Interviewer: A phenylalanine on a loop, between a leucine and a glutamine, is the landmark of this site. The target is a GCN5-related N-acetyltransferase from Jonesia, possibly just one domain of it, and the binder is a nanobody, numbered sequentially rather than by an antibody scheme.

The target sequence is MEGMADVSGDVDVVQVAEMNRFEAWMPDGSVAGFLEYRLEGQGLFQKVLVMPHTVVNPQYEGRGVGSALVREALSWARKIGAQVDPQCSFVAAYLRRHPVYSDVWDGAGSASE

The starting binder is QVQLVETGGGSVQAGDSLTLSCAASERNSNIYSVGWYRQVPGKEREPVAALNLRNGKPNYADSVEGRFTISRDNAKNTMYLRMSSLKPEDTAVYYCAAYVKLPSGTFVYYWGQGTQVTVSS

Predicted structure:
Amino acid sequence: MEGMADVSGDVDVVQVAEMNRFEAWMPDGSVAGFLEYRLEGQGLFQKVLVMPHTVVNPQYEGRGVGSALVREALSWARKIGAQVDPQCSFVAAYLRRHPVYSDVWDGAGSASE
Amino acid sequence: QVQLVETGGGSVQAGDSLTLSCAASERNSNIYSVGWYRQVPGKEREPVAALNLRNGKPNYADSVEGRFTISRDNAKNTMYLRMSSLKPEDTAVYYCAAYVKLPSGTFVYYWGQGTQVTVSS
């Protein structure tokens, strides 16, 4: 089977705050995947964007949908001054490959295992 | 478990300065923030200052901005709150707090026992 084309440029990533997730919408209106989160930290304490789960519809696996979701979540973390806790392995792997995000993730938590 | 011990509380006059210390029982890379809360009897605890341990940035309550400074000595595993230009309304029990990620992935707060600060007019 031939490799599948990257579709991340066609994806509209929408934050659905009432469901605490980012959704990836295709031009045809279908949902290609989502990234769940929760926001931790109260008062003046450091906000932490915890990302426990990323789901990509099987027909879109390996086509950049997960990466598009992660980029949008990380952009939001920067905007709200949050650090990230990538409890999902996909997000953790993305951060390891993209050190440009060292402002929101220093990798210290991943050193424990 | 992180144990926090506050010291440095006491009685002073308005306009004076006072420095609080908070010693942690252990160094822990999973501490995300440390900070100070205060409580006046009959009221809820309120945040005073916090230090982000990932990027080193402090945050302050509006009522203390410009008068209080939070800092940390990593070698001593100790956090400080330098309070200047103290006012009677700063009178409270001050609590040290740490915001920690447990090995389970759960986030929790650890609290000290508190230290009294009294500012007389």

How do they meet?

Designer: All the structures and binding changes here are computed, not measured. The target's Leu44, Phe45 and Gln46 lie against the binder's CDR loops and framework. CDR3 also reaches the target's strand residues Glu40, Val48, Val50 and Asp85, while CDR2 forms a salt bridge with the target's Asp106.

Interviewer: In the binder's CDR2, Asn52 hydrogen-bonds to the target's Gln46, and Asn59 to the Leu44 backbone. In CDR3, Phe107 covers Glu40, Val48, Val50 and Asp85. True or false: N52L/N59R/F107I is predicted to cost binding.

Designer: True, and the starting design stays. The model cannot place this variant reliably, so its contacts offer no explanation, and no single mutation can be blamed.

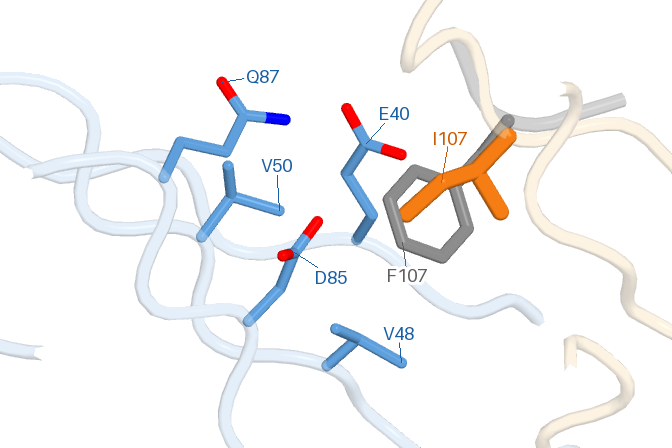
F107I beside the target's Glu40, Val48, Val50 and Asp85, with the old side chain gray, the new one orange and target residues blue. Throughout, dashed lines are the polar contacts of just the one model drawn; the description keeps to bonds found in a majority of the models.

Interviewer: Take the same binder phenylalanine alone. Is F107Y a predicted gain, loss or neutral?

Designer: A gain, making it the best design so far. Tyr107 still rests on the target's Glu40 and Val50 and now hydrogen-bonds to Asp85. A ring with a hydroxyl probably suits this mix of greasy and acidic residues, although the binder's Ser33 loses its bond to the Gln46 backbone.

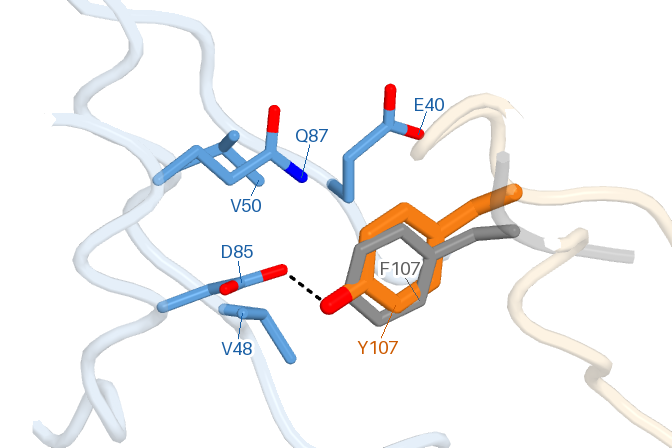
F107Y with the target's Glu40, Val48, Val50 and Asp85.

Interviewer: That serine, in CDR1, still touches the target's Phe45. Should I expect S33D to boost binding?

Designer: Yes, a boost is predicted, and it is carried forward. Asp33 lies against the target's Phe45 and Gln46 and restores the backbone hydrogen bond. Its carboxylate, a good acceptor, may anchor the loop better.

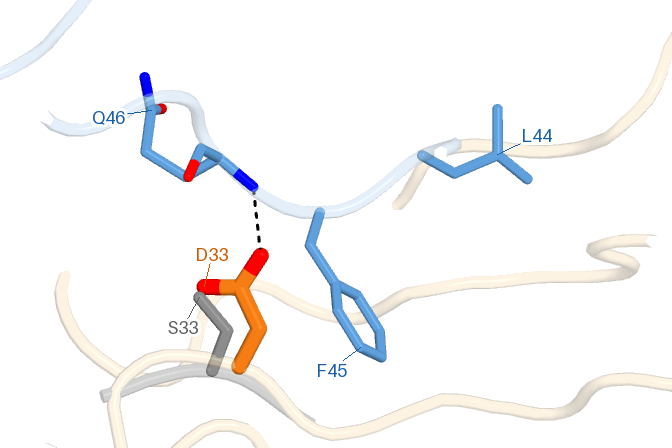
S33D with the target's Leu44, Phe45 and Gln46.

Interviewer: The binder's Tyr109, in CDR3, leans on the target's Gln42 and Phe45 and hydrogen-bonds to the Gly41 and Gln42 backbone. True or false: Y109M would cost binding.

Designer: False; predicted binding holds, though the mutation is not adopted. Methionine keeps the packing without the hydrogen bonds, and the binder's Tyr99 picks up a bond to Glu40. Packing may be this position's main contribution.

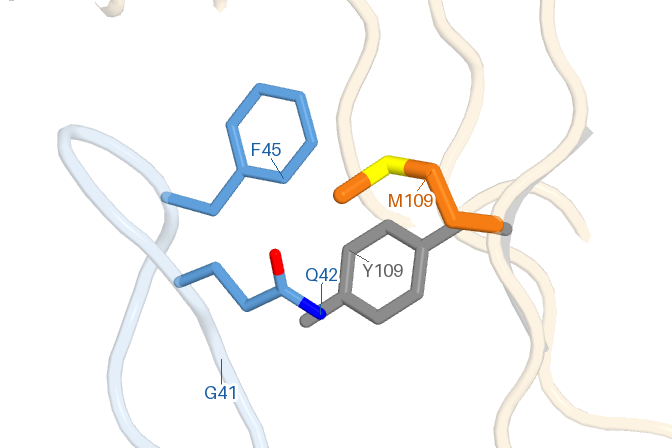
Y109M with the target's Gly41, Gln42 and Phe45.

Interviewer: The binder's Gly35, in CDR1, only grazes the target's Phe45. How would you label G35L: gain, loss or neutral?

Designer: A large predicted loss, so glycine stays. No dependable complex emerges. My inference is that having no side chain here leaves room for the target's ring.

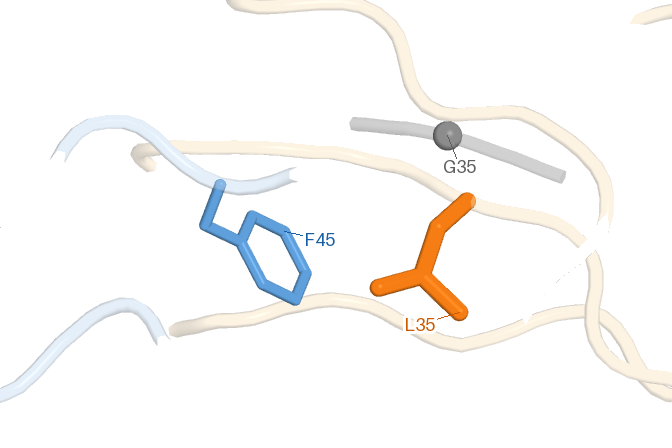
G35L with the target's Phe45.

Interviewer: The binder's Ala50, in CDR2, sits against the target's Leu44 and Phe45. Should I expect a boost from A50K?

Designer: No, expect a steep decline; alanine is kept. The binding arrangement becomes uncertain, but a long, charged lysine plausibly fits badly against these hydrophobic side chains.

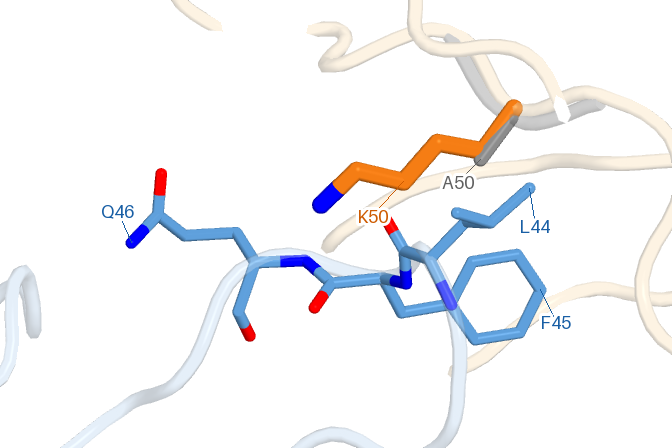
A50K, overlaid on the earlier design's pose, with the target's Leu44, Phe45 and Gln46.

Interviewer: The binder's Tyr32, in CDR1, touches the target's Val48, Asn52 bonds to Gln46, and Tyr109 still holds the Gly41 and Gln42 backbone. True or false: Y32R/N52Y/Y109M would cost binding.

Designer: False; it is predicted to gain, and all three mutations enter the best design so far. Arg32 hardly reaches Val48, and Met109 lies on Gln42 and Phe45. Tyr52 spreads over Phe45 and Gln46 and bonds to the Leu44 backbone, while the binder's Arg54 adds a bond to Gln83. Y109M alone is neutral, and Tyr52's wider grip is a plausible cause, but no variant isolates it.

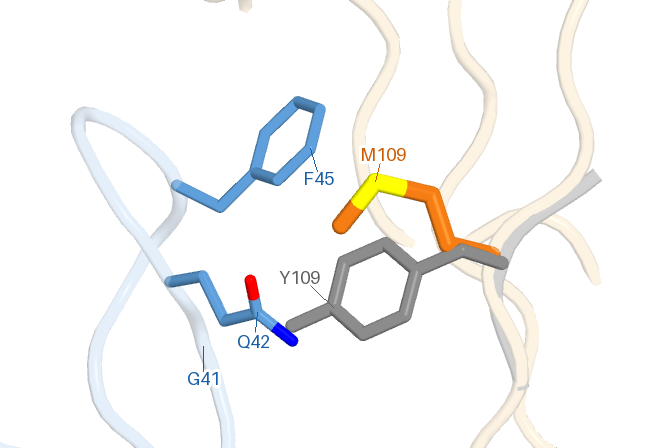
Y109M with the target's Gly41, Gln42 and Phe45.

Interviewer: The binder's Tyr107 now covers the target's Glu40, Val48, Val50 and Asp85, still bonding to that aspartate. Gain, loss or neutral for Y107D?

Designer: A large predicted loss, so tyrosine stays. The ring's contacts vanish, Asp107 sits near the like-charged Glu40, and the binder shifts, bringing its Lys101 near the target's Arg38. Lost packing and repulsion probably both contribute.

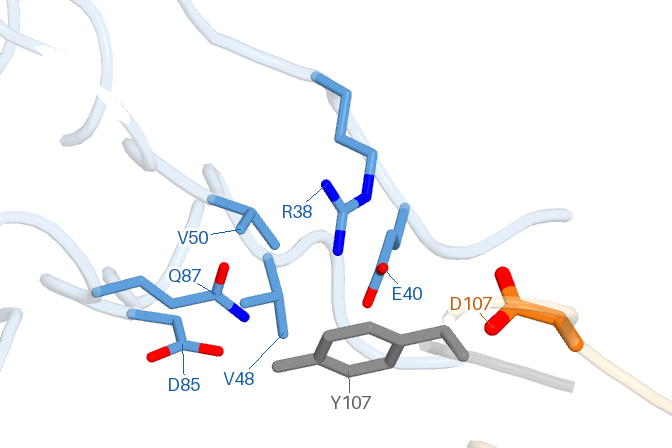
Y107D with the target's Arg38, Glu40, Val48, Val50 and Asp85.

Interviewer: The binder's Arg32 only brushes the target's Val48. Should I expect R32K to help?

Designer: No, expect little change, and arginine remains. Lysine makes no lasting contact with the target, suggesting that neither basic residue does much at this edge.

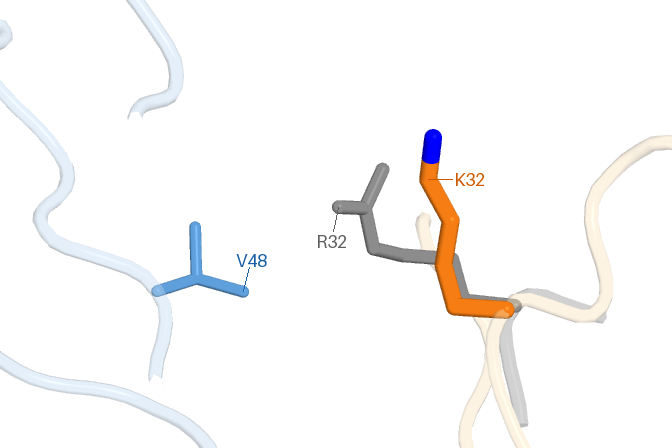
R32K with the target's Val48.

Interviewer: The binder's Asn59 rests on the target's Leu44 and bonds to its backbone. True or false: N59R alone would cost binding.

Designer: False; predicted binding is about the same, and asparagine stays. Arginine drops the hydrogen bond but still touches Leu44, which may be enough.

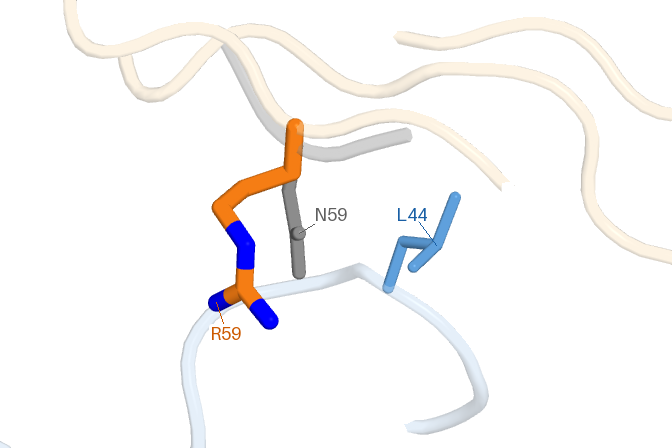
N59R with the target's Leu44.

Interviewer: The binder's Gly35 and CDR3 Ala97 border the target's Phe45. Its Arg54 bonds to Gln83 and forms the salt bridge with Asp106. What label does G35D/R54Y/A97L get?

Designer: A large predicted loss, and none is kept. There is no trustworthy structure to read. Crowding around Phe45 and removal of the salt bridge are both candidates, and this variant cannot separate them.

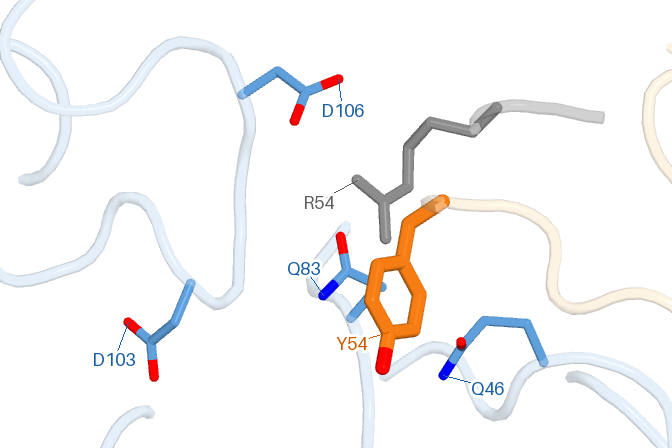
R54Y, overlaid on the earlier design's pose, with the target's Gln46, Gln83, Asp103 and Asp106.

Interviewer: Back to the binder's Asn59, against the target's Leu44. Should I expect N59M to boost binding?

Designer: No, expect essentially no change, so it is not adopted. Methionine touches Leu44 without the backbone bond, and the binder's Arg54 gains a bond to Gln46. A greasier neighbor for Leu44 apparently offers no net advantage.

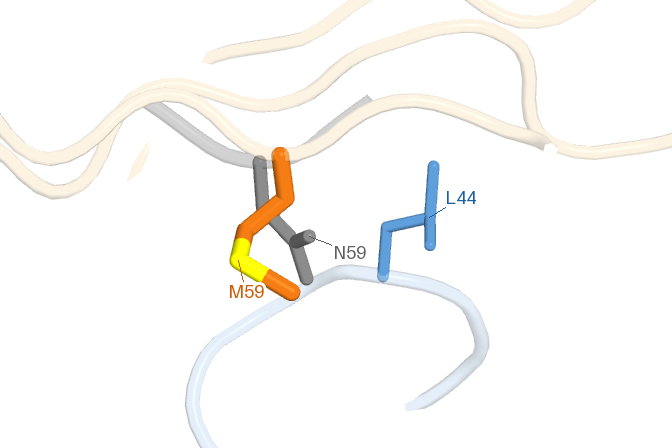
N59M with the target's Leu44.

Interviewer: In the binder's CDR3, Tyr99 lies on the target's Glu40, Gly41 and Phe45, bonding to Glu40 and the Gly41 backbone. Tyr107 spans the strands, and Met109 touches Gln42 and Phe45. True or false: Y99R/Y107W/M109Y would cost binding.

Designer: True, the prediction is weaker, and the best design so far stands. Arg99 gives up the ring's contacts for a bond to the Gln46 backbone. Trp107 keeps the Asp85 bond but misses Val50, and Tyr109 touches only Phe45. Reduced packing could explain it, though the blame cannot be divided.

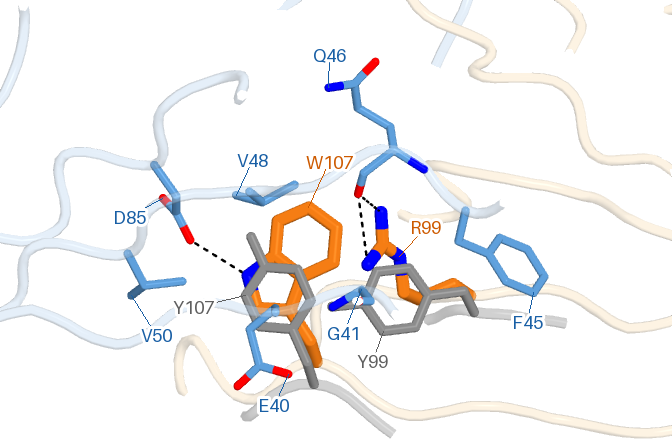
Y107W and Y99R with the target's Glu40, Phe45, Gln46, Val48, Val50 and Asp85.

Interviewer: Now change only the binder's Tyr107, over the target's valines and acids. Is Y107W a gain, loss or neutral?

Designer: A large predicted loss, worse than in that combination, so tyrosine stays. Tryptophan touches the same residues and still bonds to Asp85; only the contact between the binder's Pro47 and the target's Gly43 disappears. The contacts do not explain so big a drop.

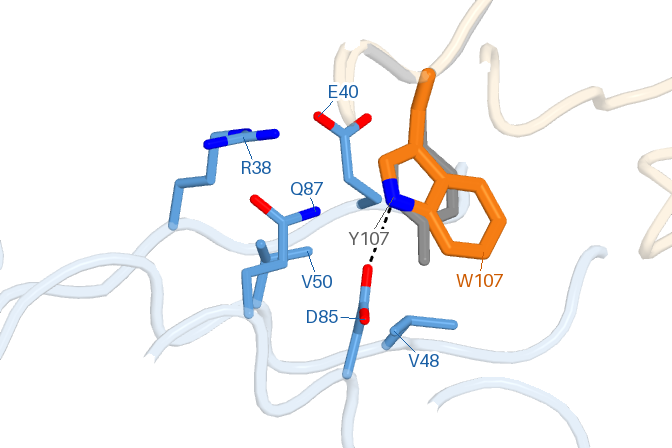
Y107W with the target's Glu40, Val48, Val50 and Asp85.

Interviewer: The binder's Pro58 in CDR2 and Thr106 in CDR3 make no regular target contact, while Tyr99 packs and bonds around Glu40, Gly41 and Phe45. Should I expect a boost from P58T/Y99F/T106D?

Designer: Yes, a boost is predicted, and this becomes the best design so far. Thr58 stays clear of the target, and the binder's new Asp106 just brushes the target's Arg38. Phe99 keeps the packing without the hydrogen bonds, so the hydroxyl looks dispensable. Attraction to Arg38 might help, but no mutation can be credited individually.

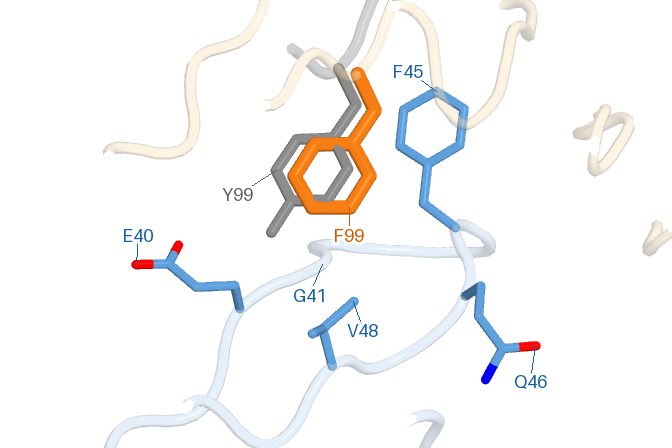
Y99F with the target's Glu40, Gly41 and Phe45.

Interviewer: The binder's Asp33 touches the target's Phe45 and holds the Gln46 backbone, Ala50 meets Leu44 and Phe45, and Tyr107 bonds to Asp85. True or false: D33Y/A50V/Y107F would cost binding.

Designer: True, heavily in the prediction, and none is kept. The model finds no convincing fit. The mutations undo two earlier gains and add bulk beside Phe45, any of which could matter.

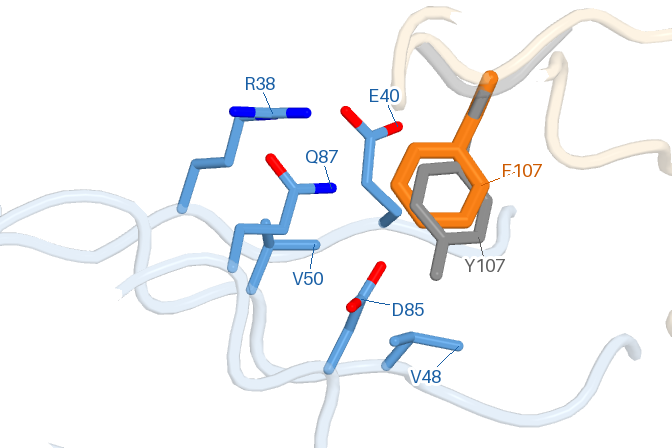
Y107F, overlaid on the earlier design's pose, with the target's Glu40, Val48, Val50 and Asp85.

Interviewer: The binder's Tyr52 grips the target's Leu44 backbone, Phe45 and Gln46. Phe99 covers Glu40, Gly41 and Phe45, and Tyr107 lies across the strands. How do you label Y52Q/F99W/Y107Q?

Designer: A large predicted loss, so the existing rings stay. Trp99 keeps the same partners, but Gln52 reaches only Gln46, and Gln107 only Glu40. Both glutamines make hydrogen bonds, which probably cannot replace broad aromatic packing, though their effects are not separated from the tryptophan's.

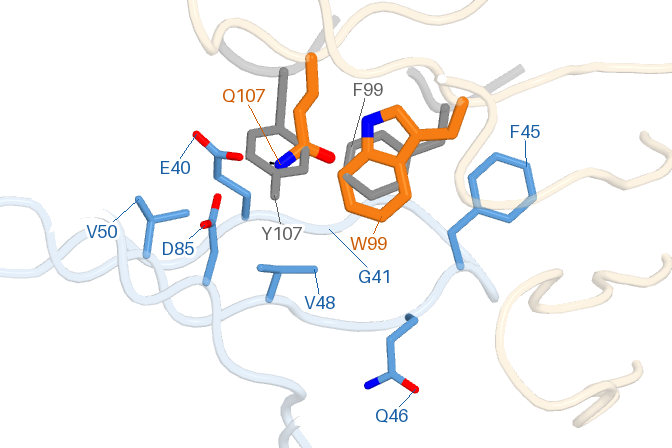
F99W and Y107Q with the target's Glu40, Gly41, Phe45, Val48, Val50 and Asp85.

Interviewer: The binder's Asn59 still bonds to the target's Leu44 backbone. Should I expect N59L to improve binding?

Designer: No, expect about the same, and asparagine stays. Leucine touches Leu44 without the bond, as arginine and methionine do, so the position seems tolerant. The binder's Arg54 also loses its salt bridge to the target's Asp106, suggesting that bridge is not essential.

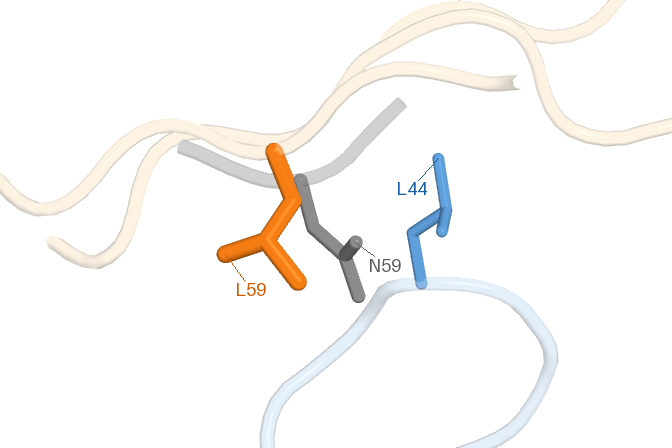
N59L with the target's Leu44.

Interviewer: The binder's Gly35 remains in faint contact with the target's Phe45. True or false: G35R would cost binding.

Designer: True, a large loss is predicted, and glycine stays. Arginine only skims the target's Gln42, Leu44 and Gln46. The binder's Asp33 loses both Phe45 and the Gln46 backbone, and Ala50 loses Leu44. As with leucine, a side chain here probably keeps the target's loop from settling in.

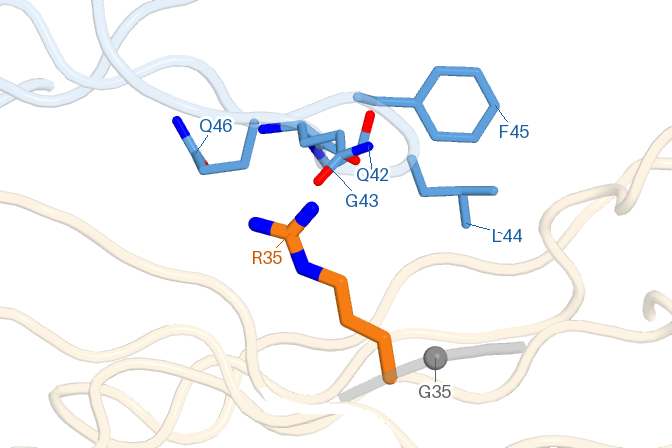
G35R with the target's Gln42, Leu44, Phe45 and Gln46.

Interviewer: Which design comes out best overall?

Designer: The one carrying Y32R/S33D/N52Y/P58T/Y99F/T106D/F107Y/Y109M. Its predicted binding is far better than the start's, and its interface is modelled with confidence.

Its sequence is QVQLVETGGGSVQAGDSLTLSCAASERNSNIRDVGWYRQVPGKEREPVAALYLRNGKTNYADSVEGRFTISRDNAKNTMYLRMSSLKPEDTAVYYCAAFVKLPSGDYVMYWGQGTQVTVSS

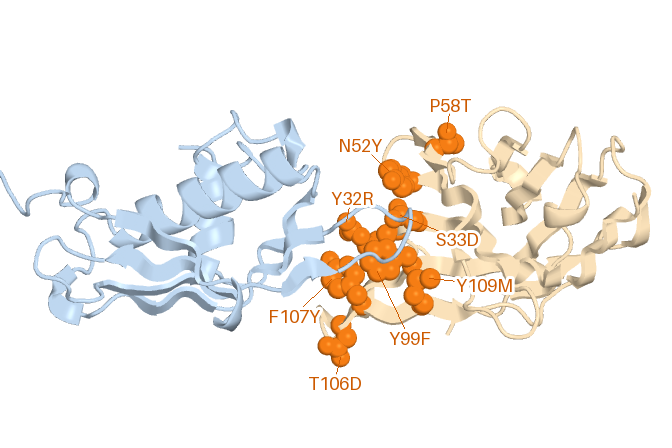
The whole final complex, with the target pale blue, the binder pale orange and the side chains that differ from the start as orange spheres.

Interviewer: So what does this target want from a binder?

Designer: The predictions favor a roomy, largely hydrophobic cradle for the target's Phe45. On the binder, that means keeping Gly35 and Ala50 small, and possibly Ala97, with Tyr37, Tyr52, Phe99 and Met109 lining the site. They also favor hydrogen bonds to the loop's backbone, from the binder's Asp33 to Gln46 and probably from Tyr52 to Leu44.

Over the target's strands, the favored residue is tyrosine at binder position 107, covering Val48 and Val50 while its hydroxyl reaches Asp85. The binder's Lys101 and Arg54 pair with the target's Asp85 and Asp106, though neither is tested alone. Binder position 59 accepts varied side chains, 32 takes either arginine or lysine, and 109 either tyrosine or methionine.

The predictions argue against bulk or charge at binder positions 35 and 50, and against aspartate or tryptophan at 107. They favor leaving space for the target's phenylalanine and matching the mixed surface beside it with a ring of the proper size and a polar tip.